# Designing a minibinder against an anti-anti-sigma factor

The starting design was a helical minibinder of 74 residues, and its target was an anti-anti-sigma factor from Streptomycetaceae. At the outset, the binder could not be placed on the target with any confidence. All the structures and binding outcomes described here were predicted by computer, and none was measured in an experiment.

Target sequence: MTALPSPLLTVTAEEGPGWVRLRLTGDLDYDTSSELVARAMEQLAARPGLDELYLDCAGLEMCDSMGVSALLQVHRDTAARRVRLHVEEAPPFLDRIMRITGIDHLFARQEQKDRRPARGAGEEGPSDPHPSPTS

Starting binder sequence: GWRAIFAAADRAFKNEEVTSEQAEEIILDLDEMSRELLSEGEVTEEEYFEMLEMLIHLLGLMQELARKEAAAAN

A model of the two together, with the target as the first chain:
């Protein structure tokens, strides 16, 4: 139980044409999960023409099962609005948890840089972000 | 069917009848089963999401097992 807040979750938004990126820093747990969900819903409500929502997870330090539940809820909220949800820069612990729980298949994903990135293929400047979801 | 299988895993994790490593293997097996059931049309999309929520719950139990194991090891 987290009787005292450990490091807070910081969610900062960055936007561009048809997309929003939420940068997550800190812990995604029981105390902070509702903030992620609320912030995602704010972006969806404020931008009814949104195409893509990106969660930049490079700064996540911890994610428990409540955090994974929040990710699933964000997926449900974006899917209801036909917004593609992407998870970026997932640390190994998060990638493992998402894979174990099967929610990995719900997100558009960009592979790590252990393979050659094409020009404009992903992280540094998507010109045409076009995820290819397979069931 | 699948609800009974998930209920059995829940009891095993809560009763600490498995290690956290064994729990992970069980969760992976359950994930594979849930995907097969969905792909074969044996469950609805809503039922599939229920299974995902149950997997997330089991992950939480697995993480508690791991914490207790780490505390016991000092």
């Amino acid at each position: 139980m987290t009787a005292l807040p450990s490091p807070l979750l910081t969610v900062t938004a960055e936007e561009g044409p048809g997309w929003v990126r939420l940068r997550l820093t800190g812990d995604l747990d029981y105390d902070t999960s509702s903030e992620l969900v609320a912030r995602a819903m704010e972006q969806l409500a404020a931008r009814p023409g949104l195409d893509e929502l990106y969660l930049d997870c490079a700064g996540l330090e911890m994610c428990d099962s409540m955090g994974v539940s929040a990710l699933l809820q964000v997926h449900r909220d974006t899917a209801a609005r036909r917004v593609r949800l992407h998870v970026e820069e997932a640390p190994p612990f998060l990638d493992r948890i998402m894979r174990i729980t099967g929610i990995d298949h719900l997100f558009a994903r960009q592979e790590q840089k252990d393979r050659r990135p094409a020009r404009g293929a992903g992280e540094e400047g998507p010109s045409d972000p076009h995820p290819s979801p397979t069931s | 069917g699948w609800r009974a299988i998930f209920a059995a895993a829940d009891r095993a994790f809560k009763n600490e009848e498995v290690t956290s490593e064994q729990a992970e293997e069980i969760i992976l097996d359950l994930d594979e089963m849930s995907r097969e059931l969905l792909s074969e049309g044996e469950v609805t999309e809503e039922e599939y999401f229920e299974m995902l929520e149950m997997l997330i719950h089991l992950l939480g139990l697995m993480q508690e097992l791991a914490r207790k194991e780490a505390a016991a090891a000092n």

Each design below was made from, and compared with, the parent sequence, meaning the best binder found up to that point. Replacements always refer to the binder.

## Design 1: E21K

Variant E21K, assessed against the target, showed essentially no change in predicted affinity. The replacement turned a negative charge in the binder's second helix into a positive one. Neither sequence had a reliable position on the target, so no contact could be assigned to either side chain. The starting design remained the parent sequence.

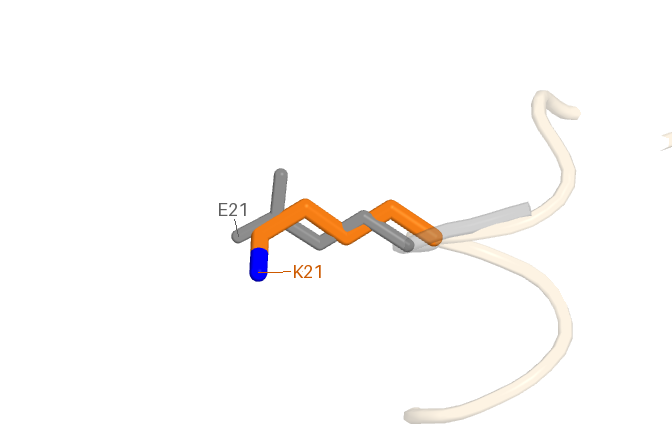
E21K is shown with no target residue near enough to draw; in all close-ups, the old side chain is gray, the new one orange and target residues blue. Dashes in these pictures mark polar contacts in a single prediction; only those that persist from model to model count as bonds in the text.

## Design 2: L55Y

When L55Y was put into the binder, predicted affinity for the target fell. Tyrosine brought a bulky ring and a hydroxyl group to a leucine site in the third helix. The binder's placement stayed uncertain, leaving no contacts to explain the loss, and L55 was retained.

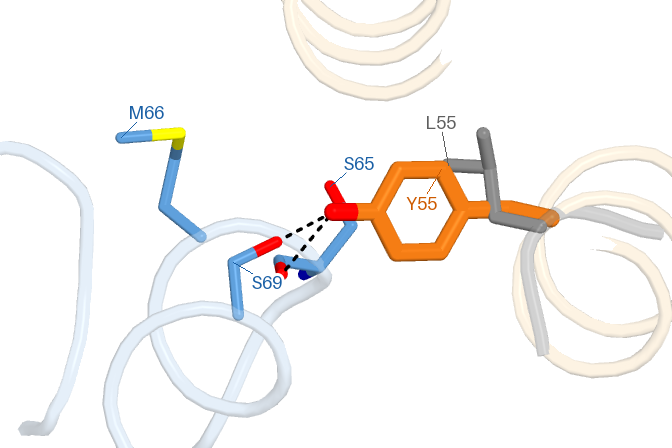
L55Y is shown near target S65, M66 and S69, with the old binder superimposed on the new pose.

## Design 3: F49R

F49R rendered the binder less potent in its predicted binding. It exchanged an aromatic side chain in the third helix for a flexible, charged one. The loss of hydrophobic surface may have mattered, although neither sequence docked convincingly enough to show this. The replacement was dropped.

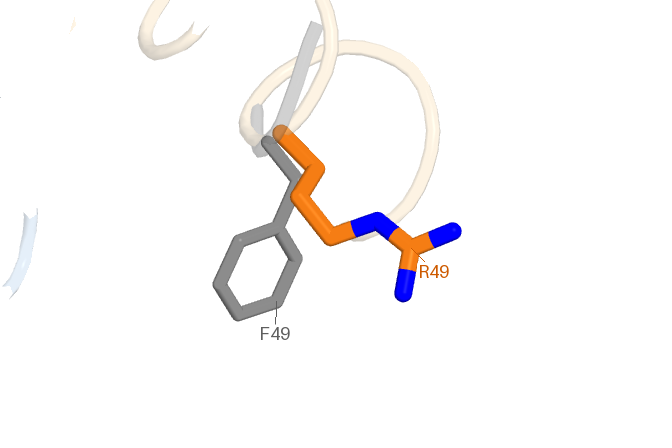
F49R is shown with the old binder superimposed on the new pose and no target residue within drawing range.

## Design 4: I56L

Variant I56L showed a loss in computed affinity. Isoleucine and leucine are equal in size, but isoleucine branches closer to the backbone. This third-helix position may therefore have been sensitive to shape, though no dependable interface was available to check the idea. The parent sequence kept I56.

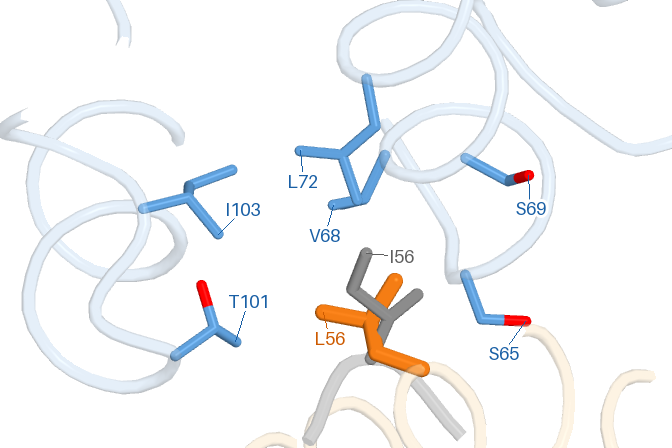
I56L is shown with target S65, V68, S69, L72, T101 and I103.

## Design 5: I56Y

With I56Y in the binder, predicted affinity dropped. The same position now held a larger, aromatic and partly polar residue. The binding arrangement remained unresolved, so the loss could not be traced to a particular contact, and tyrosine was discarded.

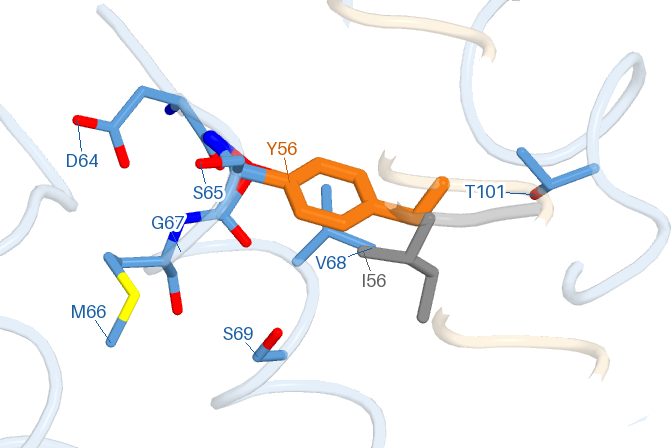
I56Y is shown with target D64 through S69 and T101.

## Design 6: E53I

E53I made the binder less potent, according to the prediction. It removed a negative charge from the third helix and put a branched hydrocarbon in its place. With neither version reliably docked, the cause was unclear. E53 stayed in the parent sequence.

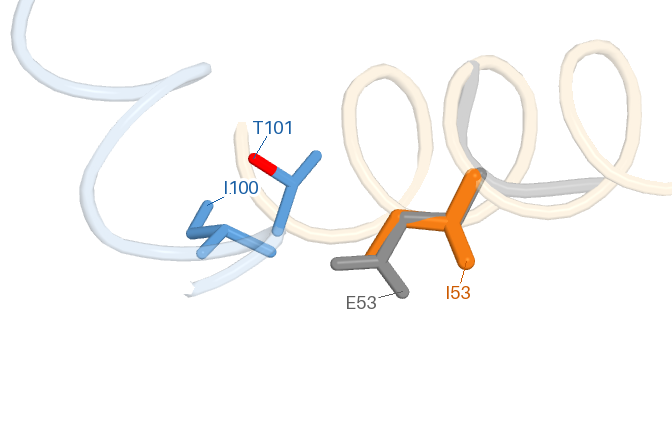
E53I is shown near target I100 and T101, with the old binder overlaid on the new pose.

## Design 7: G60T

For variant G60T, the result was a loss in modelled affinity. Threonine added a branched, polar side chain at a third-helix position that had none. Such an addition can crowd neighboring atoms, but the binder's location was too uncertain to establish a clash. Glycine was retained.

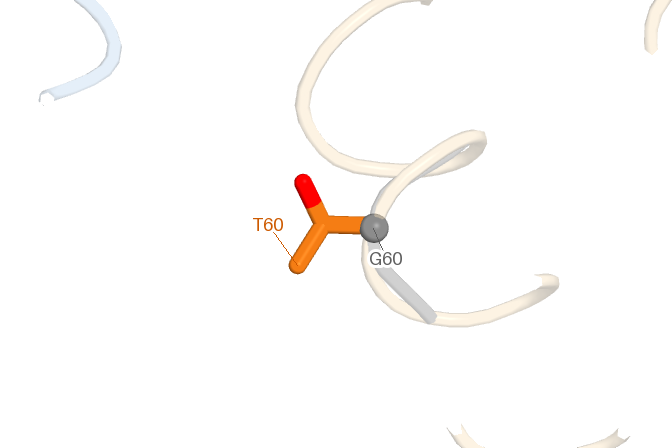
G60T is shown with the old binder overlaid on the new pose and no target residue close enough to appear.

## Design 8: I27F

When I27F was introduced, predicted affinity declined. This second-helix position stayed hydrophobic but acquired a broad, rigid ring. The design still lacked a well-defined place on the target, so contacts offered no explanation, and the replacement was set aside.

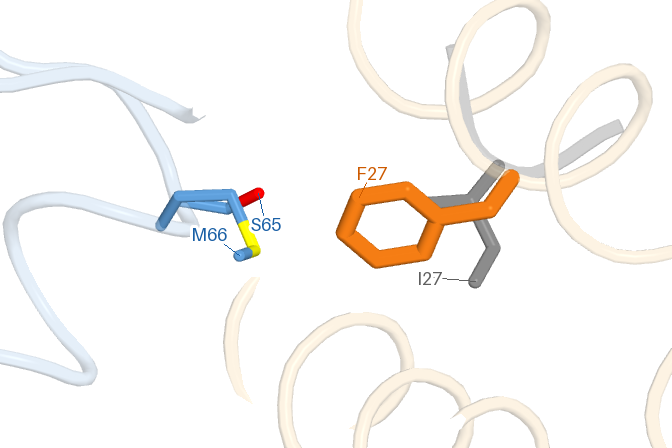
I27F is shown near target S65 and M66, with the old binder superimposed on the new pose.

## Design 9: I56E

I56E left the binder less potent in the calculation. Glutamate placed a negative charge at a hydrophobic position, and again no trustworthy complex emerged. Since leucine and tyrosine had also fared worse there, both the shape and the nonpolar character of isoleucine may have been useful. The parent sequence was unchanged.

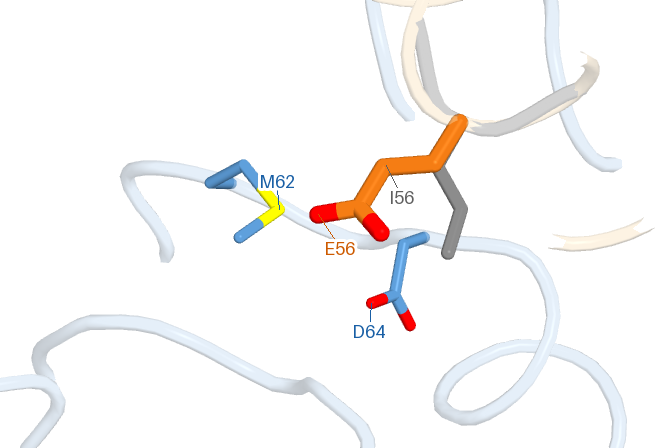
I56E is shown with target M62 and D64.

## Design 10: V43I

Variant V43I showed a large gain in predicted affinity. The replacement added one carbon to a side chain in the loop between the second and third helices. The binder now took up a defined position on the target, yet I43 itself made no persistent contact with it.

The benefit was therefore probably indirect. The larger side chain may have filled space within the binder and steadied the arrangement of the helices on either side. The V43I design became the parent sequence.

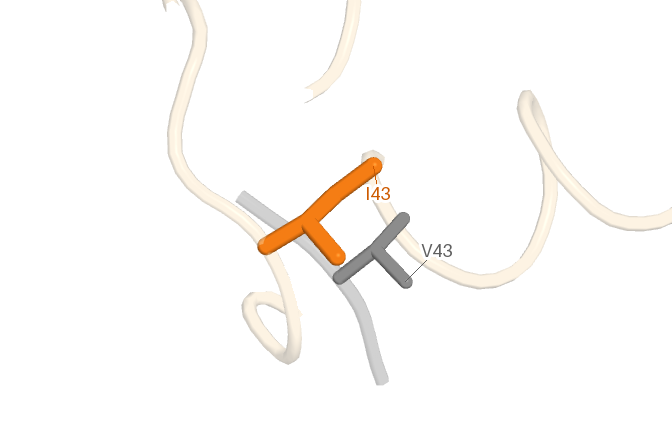
V43I is shown with no target residue near enough to draw.

## Design 11: I27M

When I27M was put into the new parent sequence, predicted affinity rose sharply. In the second helix, I27 had rested against target I100, and methionine kept the same partner, so the contacts alone did not account for the gain.

Methionine is unbranched and flexible, and it may have fitted around target I100 better than isoleucine could. The earlier loss with rigid phenylalanine, although seen in an undocked background, was consistent with a need for more than hydrophobicity. I27M was carried forward together with V43I.

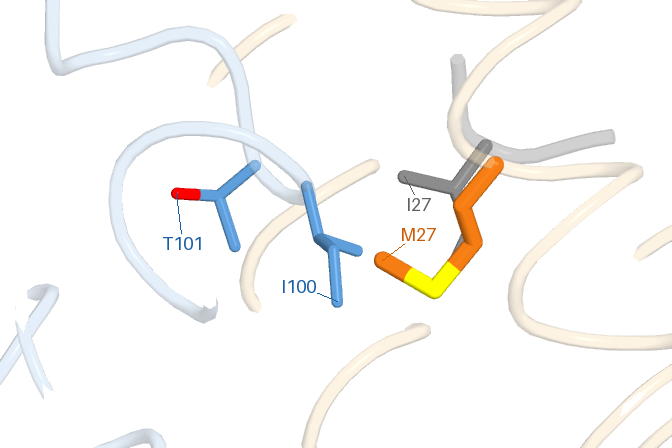
I27M is shown with target I100 and T101.

## Design 12: E24D

E24D rendered the binder far less potent in its predicted binding. In the second helix, E24 had formed a salt bridge with target R96 while also lying against target I100. Aspartate preserved the salt bridge but lost the contact with I100, which binder L59 now touched.

Aspartate is shorter than glutamate by one methylene group. The result suggested that the nonpolar stem of glutamate mattered along with its charge, and that the new L59 contact was a poor substitute. E24 was retained.

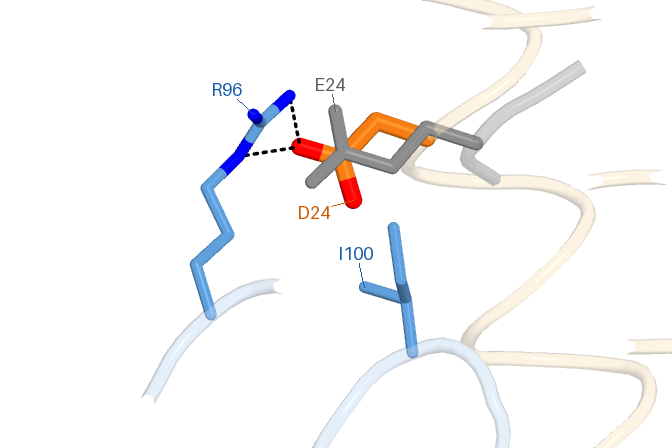
E24D is shown with target R96 and I100.

## Design 13: L52F

Variant L52F suffered a large loss in computed affinity. From the third helix, L52 had made a hydrophobic contact with target L72. Phenylalanine lost that partner and only grazed target T101. The ring probably could not be accommodated where leucine had fitted, which may have displaced the helix. The parent sequence kept L52.

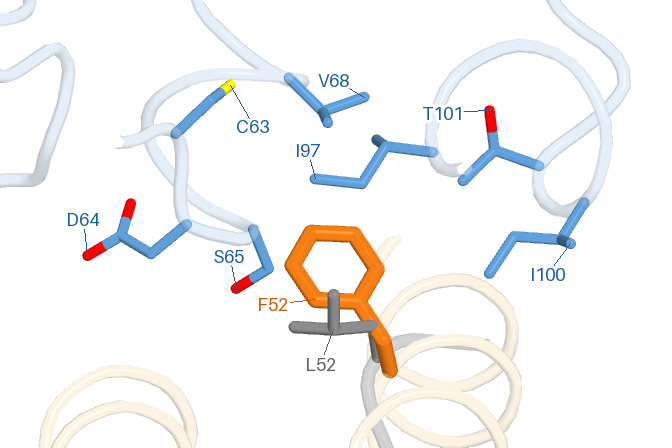
L52F is shown near target C63, D64, S65, V68, I97, I100 and T101, with the old binder overlaid on the new pose.

## Design 14: L55R

With L55R in the binder, predicted affinity held about steady. L55 had lain against target T101. Arginine maintained that contact and added a hydrogen bond to the backbone of T101, but the neighboring binder residue I56 lost its own contact with that threonine.

The hydrocarbon stem of arginine could plausibly stand in for leucine, while the new bond and the lost packing may have roughly cancelled. With no clear advantage, the replacement was not adopted.

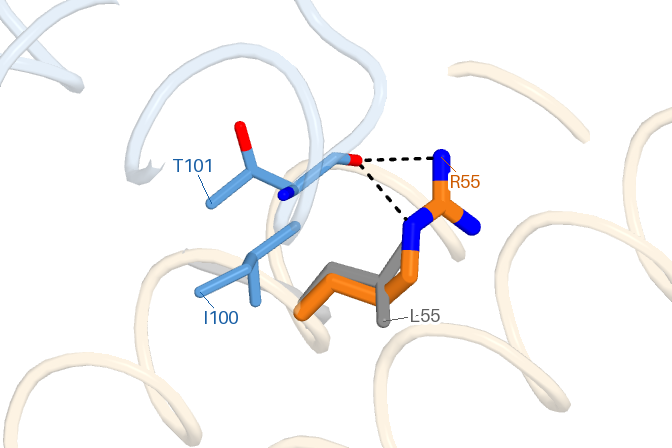
L55R is shown with target I100 and T101.

## Design 15: L55F

L55F made the binder much less potent, as modelled. Phenylalanine still touched target T101, as leucine had. Elsewhere, binder I56 lost its contact with T101, and binder L52 gained one with target I103.

The same I56 contact had been lost with arginine at no overall cost, so it was unlikely to be the whole explanation. Phenylalanine offered no compensating hydrogen bond and had less freedom to bend. Together with the earlier tyrosine result, this suggested that position 55 accommodated aromatic rings poorly. L55 was retained.

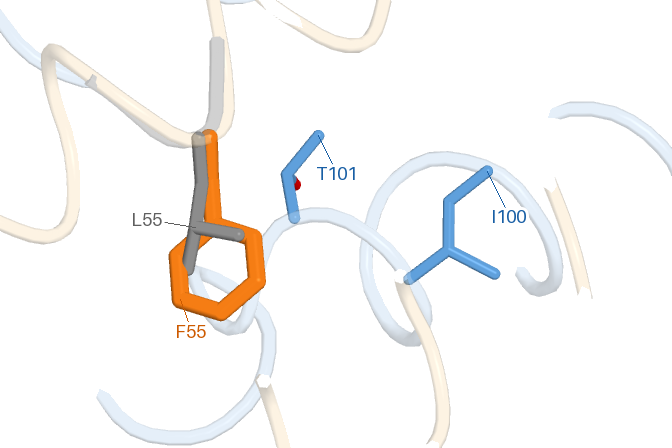
L55F is shown with target I100 and T101.

## Design 16: D31S

Variant D31S showed a gain in predicted affinity. In the second helix, D31 had sat against target G102. Serine instead formed a hydrogen bond with the backbone of target R99, while binder L59 lost a contact with target I97.

A charged carboxylate is costly to bury and cannot donate a hydrogen bond to a backbone carbonyl. The small, neutral hydroxyl of serine probably suited this stretch of target backbone better, enough to outweigh the lost contact. D31S was carried forward.

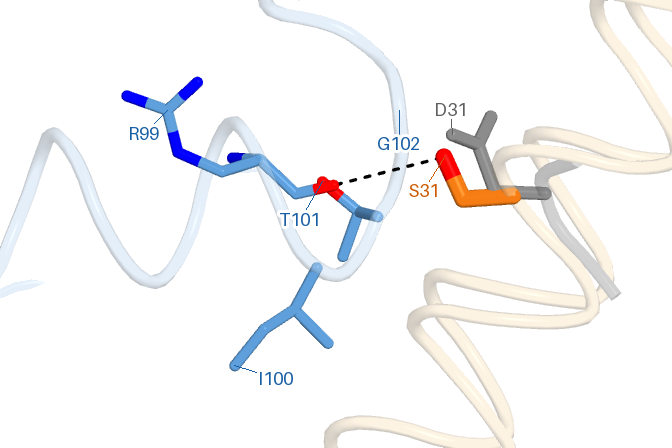
D31S is shown with target R99, I100, T101 and G102.

## The final design

The best design overall was I27M/D31S/V43I. Its predicted binding was far stronger than that of the starting design, and its interface was modelled with confidence.

Final binder sequence: GWRAIFAAADRAFKNEEVTSEQAEEIMLDLSEMSRELLSEGEITEEEYFEMLEMLIHLLGLMQELARKEAAAAN

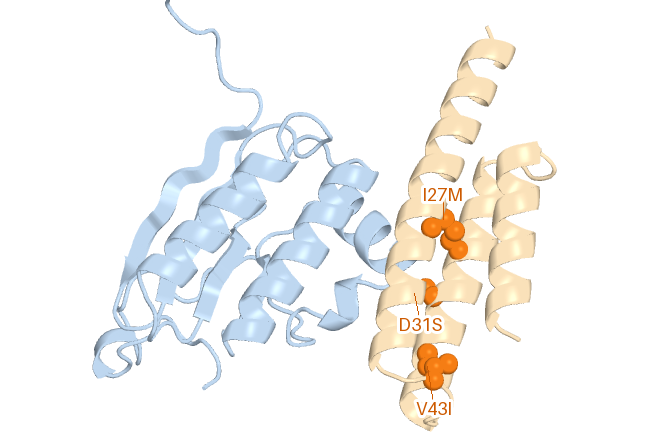
The final complex is shown with the target in pale blue, the binder in pale orange and the side chains that differ from the start as orange spheres.

## What the predictions favor for this target

The predictions favored a binder that laid two helices across a largely helical, hydrophobic site with charged edges. The binder's second helix followed the target segment from R96 to H105. Position 24 did best with glutamate, long enough to pair with target R96 and touch I100. Flexible M27 also met target I100, and L28 lay against target R99 and I100. Position 31 favored small, neutral serine, bonded to the backbone of target R99, while binder R35 hydrogen-bonded to target H105.

The third helix supplied mainly hydrophobic side chains. Binder F49 met target L72, H75 and L106, and binder L52 now lay against target G102 and L106. Binder I56 covered target S65, V68, S69, L72 and T101, with L55 also touching T101 and L59 touching S65, V68 and T101. Binder E53 rested on target L72 and formed a salt bridge with R76. Away from the interface, isoleucine was favored over valine at loop position 43.

The clearest changes to avoid were shortening E24 and placing an aromatic ring at position 52 or 55, although arginine was tolerated at 55. The predictions also disfavored phenylalanine at 27 and the replacements tried at 49, 53, 56 and 60, but those comparisons were made before the binder had a reliable position and offer less certain guidance.